Designing a nanobody against ribosomal protein uL29

The target is uL29, a protein of the large ribosomal subunit, from Chloroflexota. Its binding site is largely helical, with exposed phenylalanines and other nonpolar side chains among glutamates and arginines.

Target sequence: MRAKEVREMSLEKAEETLEDAREAFFKLRFQFATGQLPDTSKLRTARREIARIATVVREMERAQEVSK

Starting nanobody: DVQLVESGGGLVQAGGSLRVSCAASGRTSGIYIMGWFRQAPGKEREFVAAISVRSGRTYYADSVKGRFTISRDSAKNTVYLQMNSLKPEDTAVYYCAADEQIIDYYRGEVTTTIYWGQGTQVTVSS

Co-folded model of the target and the binder:
């Protein structure tokens, strides 16, 4: 998911999207830990996805704090 | 570091109930998910249940859905696993786990660590 798509969301939806990405990463890490993840490149992809979404959510949170 | 202390394991008859708990202490601010795994003799450690610290979303292995309930006391950083309708195949060492995800939004990086408890034995007799 691209940062532009996240910025077009409400803060609530963007936070849900981040939660979904963190959950997906959690599932992959447990698959890896149990020897059940054949494609470990998925770990890097999922990690970068979290970082991208989290940066945008943080920007949106800070913008909301300033407007108050 | 995060420390996990399990309690509540024991011996119970099939069809019975048991509640195990796991208290997290130390640097817990980065913990995203807490949950339970189990390992029966001669088998690999398997996922049982987890709860998101932020959202409260719960996740269950198919083998325990409808019988086990995970919950969290946010004031105490403690998770509970209520195990009902226990079967002999639920016999295992139950491990608490905490998944730390630390996001560095300046560098665009995520650091992860899984912490494990020492385990508590649950034995279900027929």
């Amino acid at each position: 998911m691209r940062a532009k798509e996240v910025r077009e969301m409400s803060l609530e939806k963007a936070e849900e999207t981040l939660e979904d990405a963190r959950e997906a990463f959690f599932k992959l890490r447990f698959q890896f830990a149990t020897g059940q993840l054949p494609d470990t490149s998925k770990l890097r992809t999922a990690r970068r996805e979290i970082a991208r979404i989290a940066t945008v959510v943080r920007e949106m949170e800070r913008a909301q704090e300033v407007s108050k | 570091d995060v420390q996990l202390v399990e309690s509540g394991g024991g011996l119970v008859q099939a069809g019975g109930s048991l509640r195990v708990s796991c208290a997290a202490s130390g640097r817990t601010s980065g913990i995203y998910i807490m949950g339970w795994f189990r390992q029966a003799p001669g088998k690999e450690r398997e996922f049982v249940a987890a709860i998101s610290v932020r959202s409260g979303r719960t996740y269950y292995a198919d083998s325990v859905k409808g019988r086990f309930t995970i919950s969290r006391d946010s004031a105490k950083n403690t998770v509970y696993l209520q195990m009902n309708s226990l079967k002999p195949e639920d016999t295992a060492v139950y491990y608490c786990a905490a998944d730390e995800q630390i996001i560095d939004y300046y560098r665009g990086e995520v650091t992860t660590t899984i912490y494990w408890g020492q385990g508590t034995q649950v034995t279900v007799s027929s």

All structures and binding effects described here are computed, not measured. Numbering runs sequentially along each chain and follows no antibody scheme. Each step makes substitutions in the incumbent, the best binder so far.

1. Problem: What does Y106->D + T112->A do in CDR3? Y106 has no stable contact, while T112 rests on target F25 and R29. Solution: Predicted affinity is higher, and both substitutions are kept. D106 forms salt bridges with target R58 and R62, and A112 preserves the packing. The charge pairing is a plausible cause, though neither substitution is tested alone.

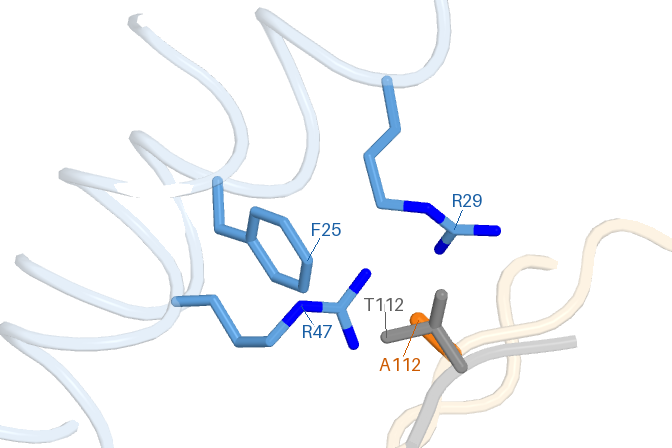
T112->A near target F25, R29 and R47, with the old side chain gray, the new one orange and target residues blue. Each close-up shows one of several predicted models, with close polar atoms joined by dashes; the text follows the consensus of the predictions, so the two can differ.

2. Problem: R54 in CDR2 lies against target E19 and close to target R22. How does R54->S fare? Solution: It comes out ahead in the prediction and is carried forward. S54 hydrogen bonds to target E19, probably keeping a useful polar contact while removing repulsion between two arginines.

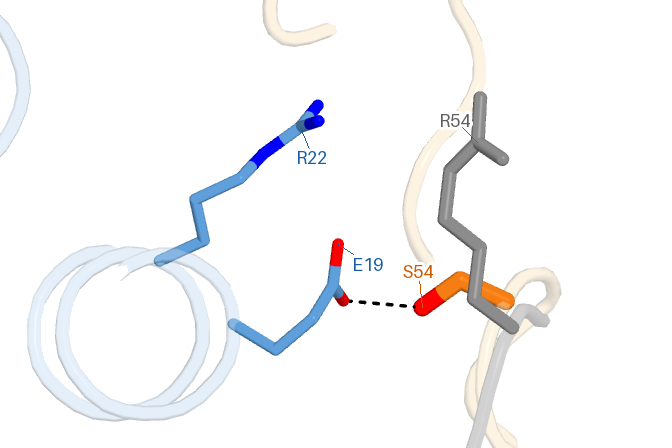
R54->S beside target E19 and R22.

3. Problem: Q101 in CDR3 packs against target R22, with hydrogen bonds involving both backbone and side chain. What follows from Q101->E? Solution: The variant is expected to be a weaker binder and is dropped. E101 makes a salt bridge to R22 but loses those hydrogen bonds. Glutamate cannot donate as the glutamine amide does, and charge attraction apparently fails to compensate.

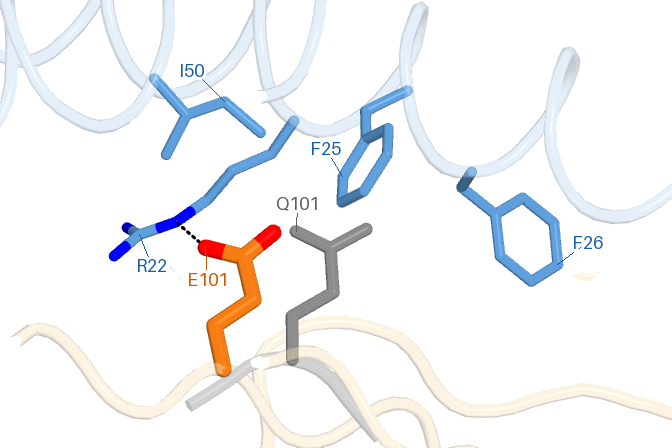
Q101->E among target R22, F25, F26 and I50.

4. Problem: In CDR1, Y32 hydrogen bonds to target E19 and touches target R22 and F26, while I33 also meets F26. What about Y32->F + I33->A? Solution: Predicted affinity is higher, making this the incumbent. F32 lies against target E19, R22, E23 and F26, A33 still reaches F26, and binder S55 gains a hydrogen bond to E23. The smaller pair may let the loop settle more snugly.

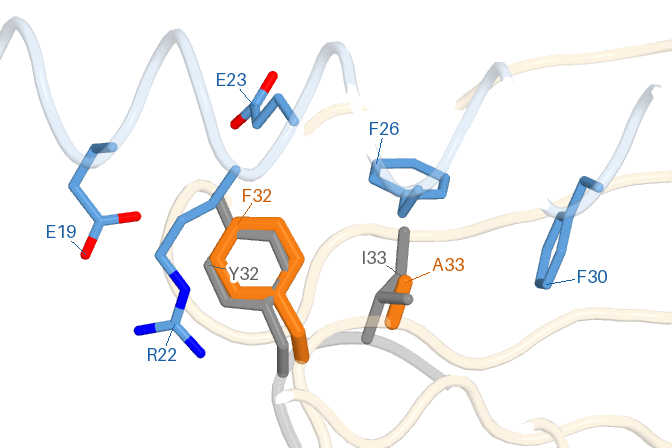
Y32->F + I33->A with target E19, R22, E23, F26 and F30.

5. Problem: Y105 in CDR3 covers target L18, A54 and R58. What happens with Y105->D? Solution: It comes out behind in the prediction, so tyrosine stays. D105 touches A54 and R58 but misses L18, and binder D106 loses its salt bridge to R58. A short, charged side chain seems poorly suited to this partly nonpolar patch.

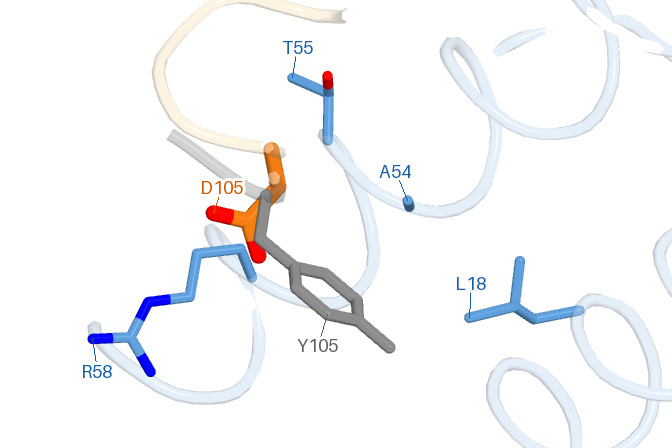
Y105->D near target L18, A54, T55 and R58.

6. Problem: Q101 hydrogen bonds to target R22 and touches target F25, and Y105 covers target L18, A54 and R58. Where does Q101->Y + Y105->Q lead? Solution: Predicted affinity is far lower, and the incumbent stands. Y101 still packs against R22 and bonds to its backbone, but the other hydrogen bonds and the F25 contact disappear. Q105 loses L18. Either loss, or both, could be responsible.

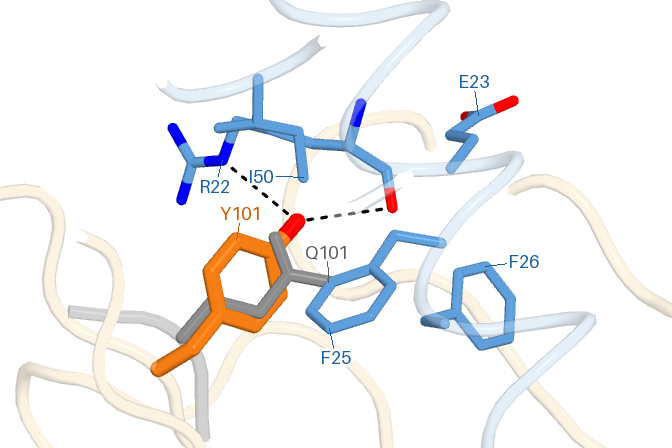
Q101->Y among target R22, E23, F25, F26 and I50.

7. Problem: Q101 holds target R22, while I114 in CDR3 leans on target R29 and F30. What does Q101->R + I114->R bring? Solution: The variant is expected to be a much weaker binder and is discarded. Its placement is too uncertain to assign contacts. Repulsion from the target's arginines is a reasonable guess.

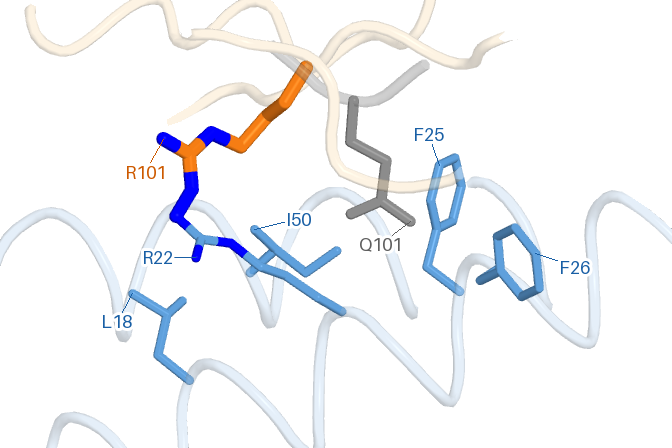
Q101->R with target L18, R22, F25, F26 and I50.

8. Problem: How does Y105->M compare with the tyrosine lying over target L18, A54 and R58? Solution: Predicted affinity is about the same, and Y105 remains. M105 keeps A54 and R58 and trades L18 for target V57. Taken with step 5, this suggests that nonpolar bulk matters more here than an aromatic ring.

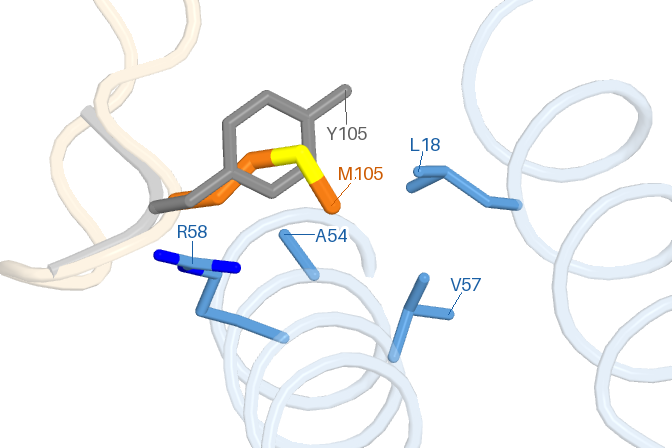
Y105->M beside target L18, A54, V57 and R58.

9. Problem: Y59 in CDR2 hydrogen bonds to target E23 and touches target F26 and K27, while D106 pairs with target R58 and R62. What comes of Y59->R + D106->P? Solution: The pair falls behind in the prediction and is set aside. R59 sits near the similarly charged K27, and P106 makes no lasting contact. Repulsion and lost salt bridges may both contribute.

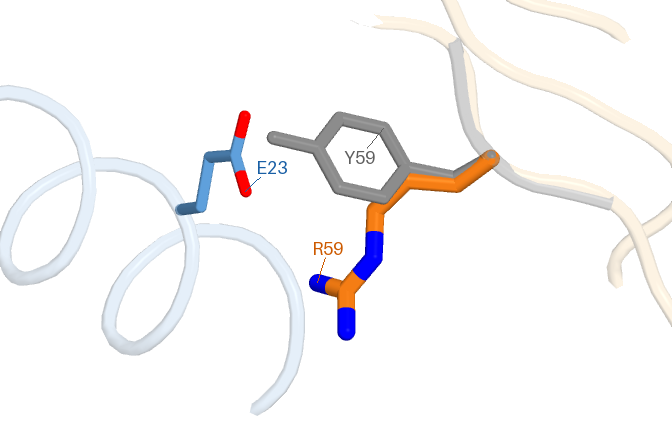
Y59->R near target E23, with the old binder superimposed on the new pose.

10. Problem: In CDR3, D99 forms a salt bridge with target R29 and touches target F26 and F30, while I103 meets target R22 and I50. What is the effect of D99->A + I103->M? Solution: The prediction is roughly level, so neither is adopted. A99 retains only F30, and M103 packs as isoleucine does. New hydrogen bonds from binder E100 and Q101 to R29 may offset the missing salt bridge.

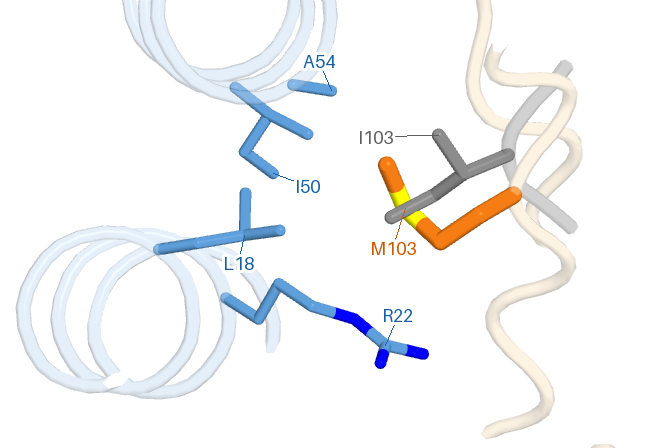
I103->M among target L18, R22, I50 and A54.

11. Problem: Y59 hydrogen bonds to target E23 and rests on target F26 and K27. What does Y59->F do? Solution: The variant is expected to bind about equally well, and the incumbent is retained. F59 packs against E23 and K27 without the hydrogen bond, suggesting that the hydroxyl adds little overall.

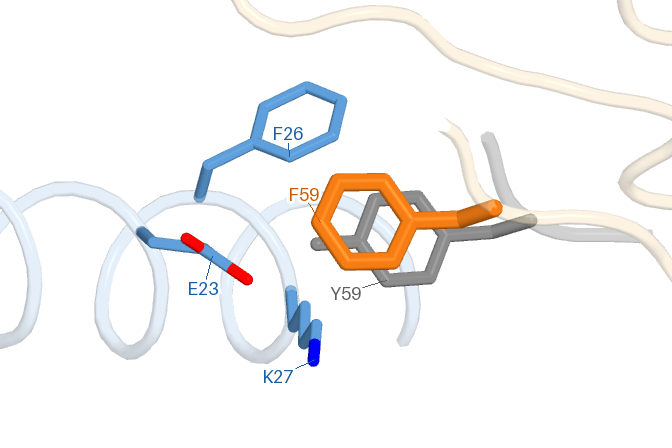
Y59->F beside target E23, F26 and K27.

12. Problem: G108 in CDR3 only grazes target A51 and T55. How does G108->V turn out? Solution: Predicted affinity is lower, so glycine stays. V108 rests on A51, but binder Y105 loses target L18 and binder D106 loses its salt bridge to target R58. The branched side chain may displace the neighbouring stretch of loop.

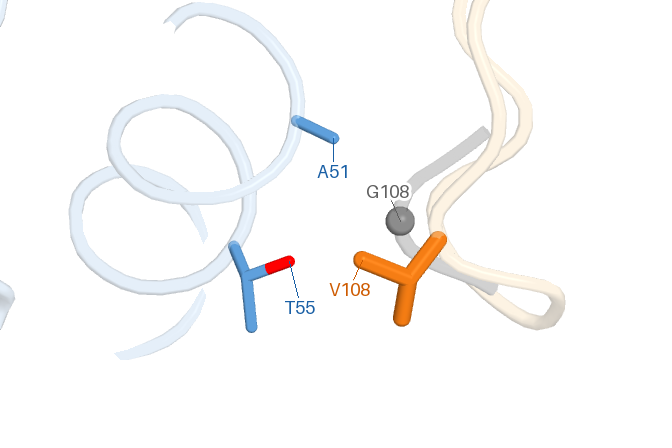
G108->V next to target A51 and T55.

13. Problem: In CDR2, S52 brushes target E23 and S55 hydrogen bonds to it. What results from S52->G + S55->N? Solution: Predicted affinity is essentially unchanged, and the pair is not kept. G52 has no persistent contact, while N55 bonds to target E19 instead, perhaps an even exchange of one glutamate for another.

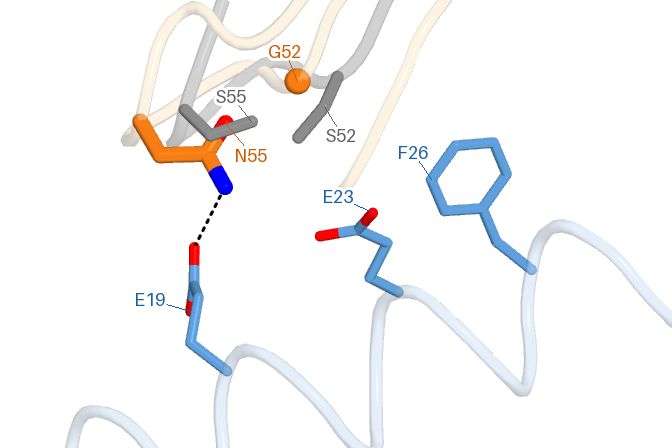
S52->G + S55->N with target E19, E23 and F26.

14. Problem: Q101 hydrogen bonds to target R22, and the backbone of T113 in CDR3 bonds to target R29. What about Q101->E + T113->P? Solution: The design comes out far behind in the prediction and is dropped. No reliable arrangement of the complex emerges, so contacts cannot explain this. Glutamate alone is unfavourable in step 3, and proline may add backbone distortion.

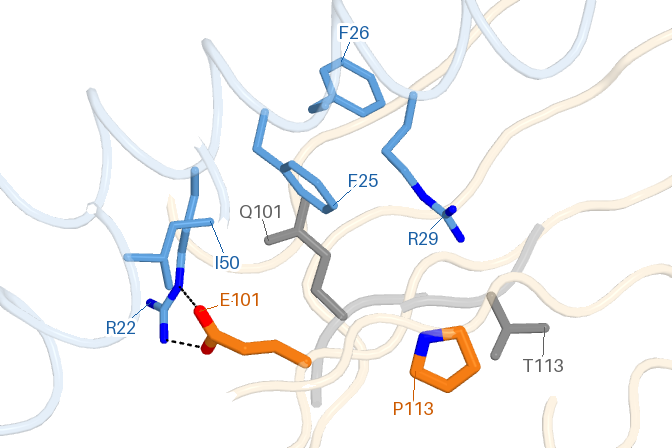
Q101->E + T113->P among target R22, F25, F26, R29 and I50.

15. Problem: D99 pairs with target R29 and touches target F26 and F30, while D106 pairs with target R58 and R62. How does D99->G + D106->N fare? Solution: The variant is expected to be a weaker binder, leaving the incumbent in place. G99 has no stable contact, and N106 only skims R58. Losing the salt bridges probably hurts, though step 10 suggests that the one at position 99 can be compensated.

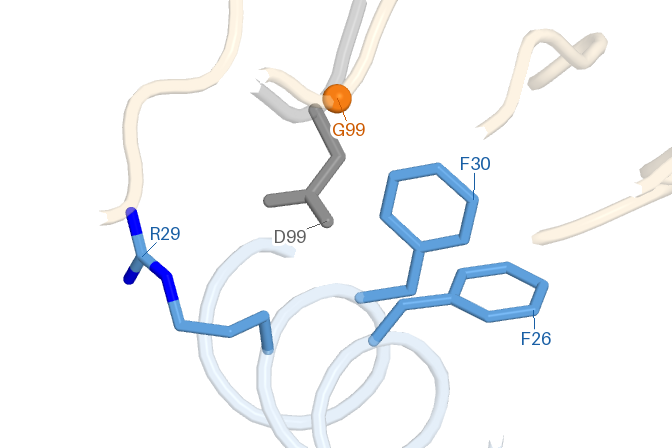
D99->G near target F26, R29 and F30.

16. Problem: S52 makes only glancing contact with target E23. What follows from S52->V? Solution: Predicted affinity is higher, and valine is kept. V52 packs against target E23 and F26, and binder Y59 gains a hydrogen bond to target K27, although binder S55 loses its bond to E23. Valine likely fills space beside the aromatic ring that serine or glycine leaves open.

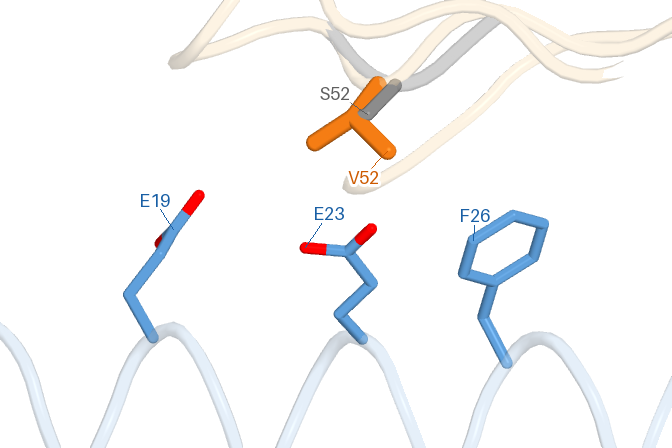
S52->V beside target E19, E23 and F26.

The best design overall carries Y32->F + I33->A + S52->V + R54->S + Y106->D + T112->A. It comes out far ahead of the start in the prediction, and its interface is modelled with confidence.

Final nanobody: DVQLVESGGGLVQAGGSLRVSCAASGRTSGIFAMGWFRQAPGKEREFVAAIVVSSGRTYYADSVKGRFTISRDSAKNTVYLQMNSLKPEDTAVYYCAADEQIIDYDRGEVTATIYWGQGTQVTVSS

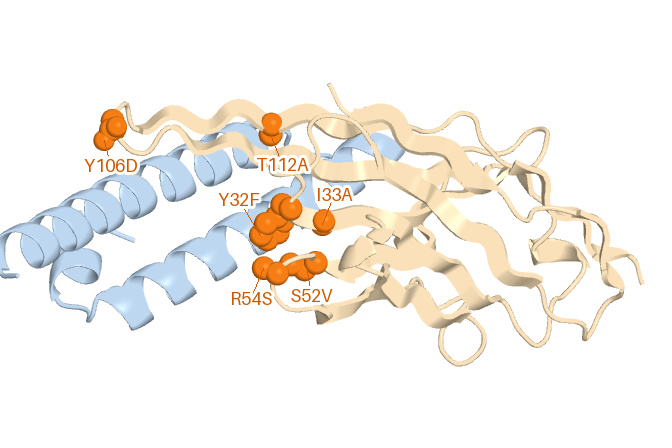
The whole final complex, with the target pale blue, the binder pale orange and side chains that differ from the start as orange spheres.

What does this target want from a binder? The predictions favor nonpolar cover over target F26 and F30, supplied by binder F32, A33, A50, V52 and I114 together with framework F37 and F47. In CDR3 they favor glutamine at 101 to hydrogen bond with target R22, sizeable hydrophobic side chains at 103 and 105, and glycine over valine at 108. They also appear to favor an acid at 106 facing target R58 and R62, although that position is never changed alone. In CDR2, serine at 54 suits target E19, and position 59 accepts tyrosine or phenylalanine.

The predictions argue against placing arginine near the target's positive side chains, replacing the amide at 101, or adding bulk at 108. Nor do they reward an acid beside every target arginine: at binder positions 101 and 105, hydrogen bonding and packing seem to count for more than an opposite charge.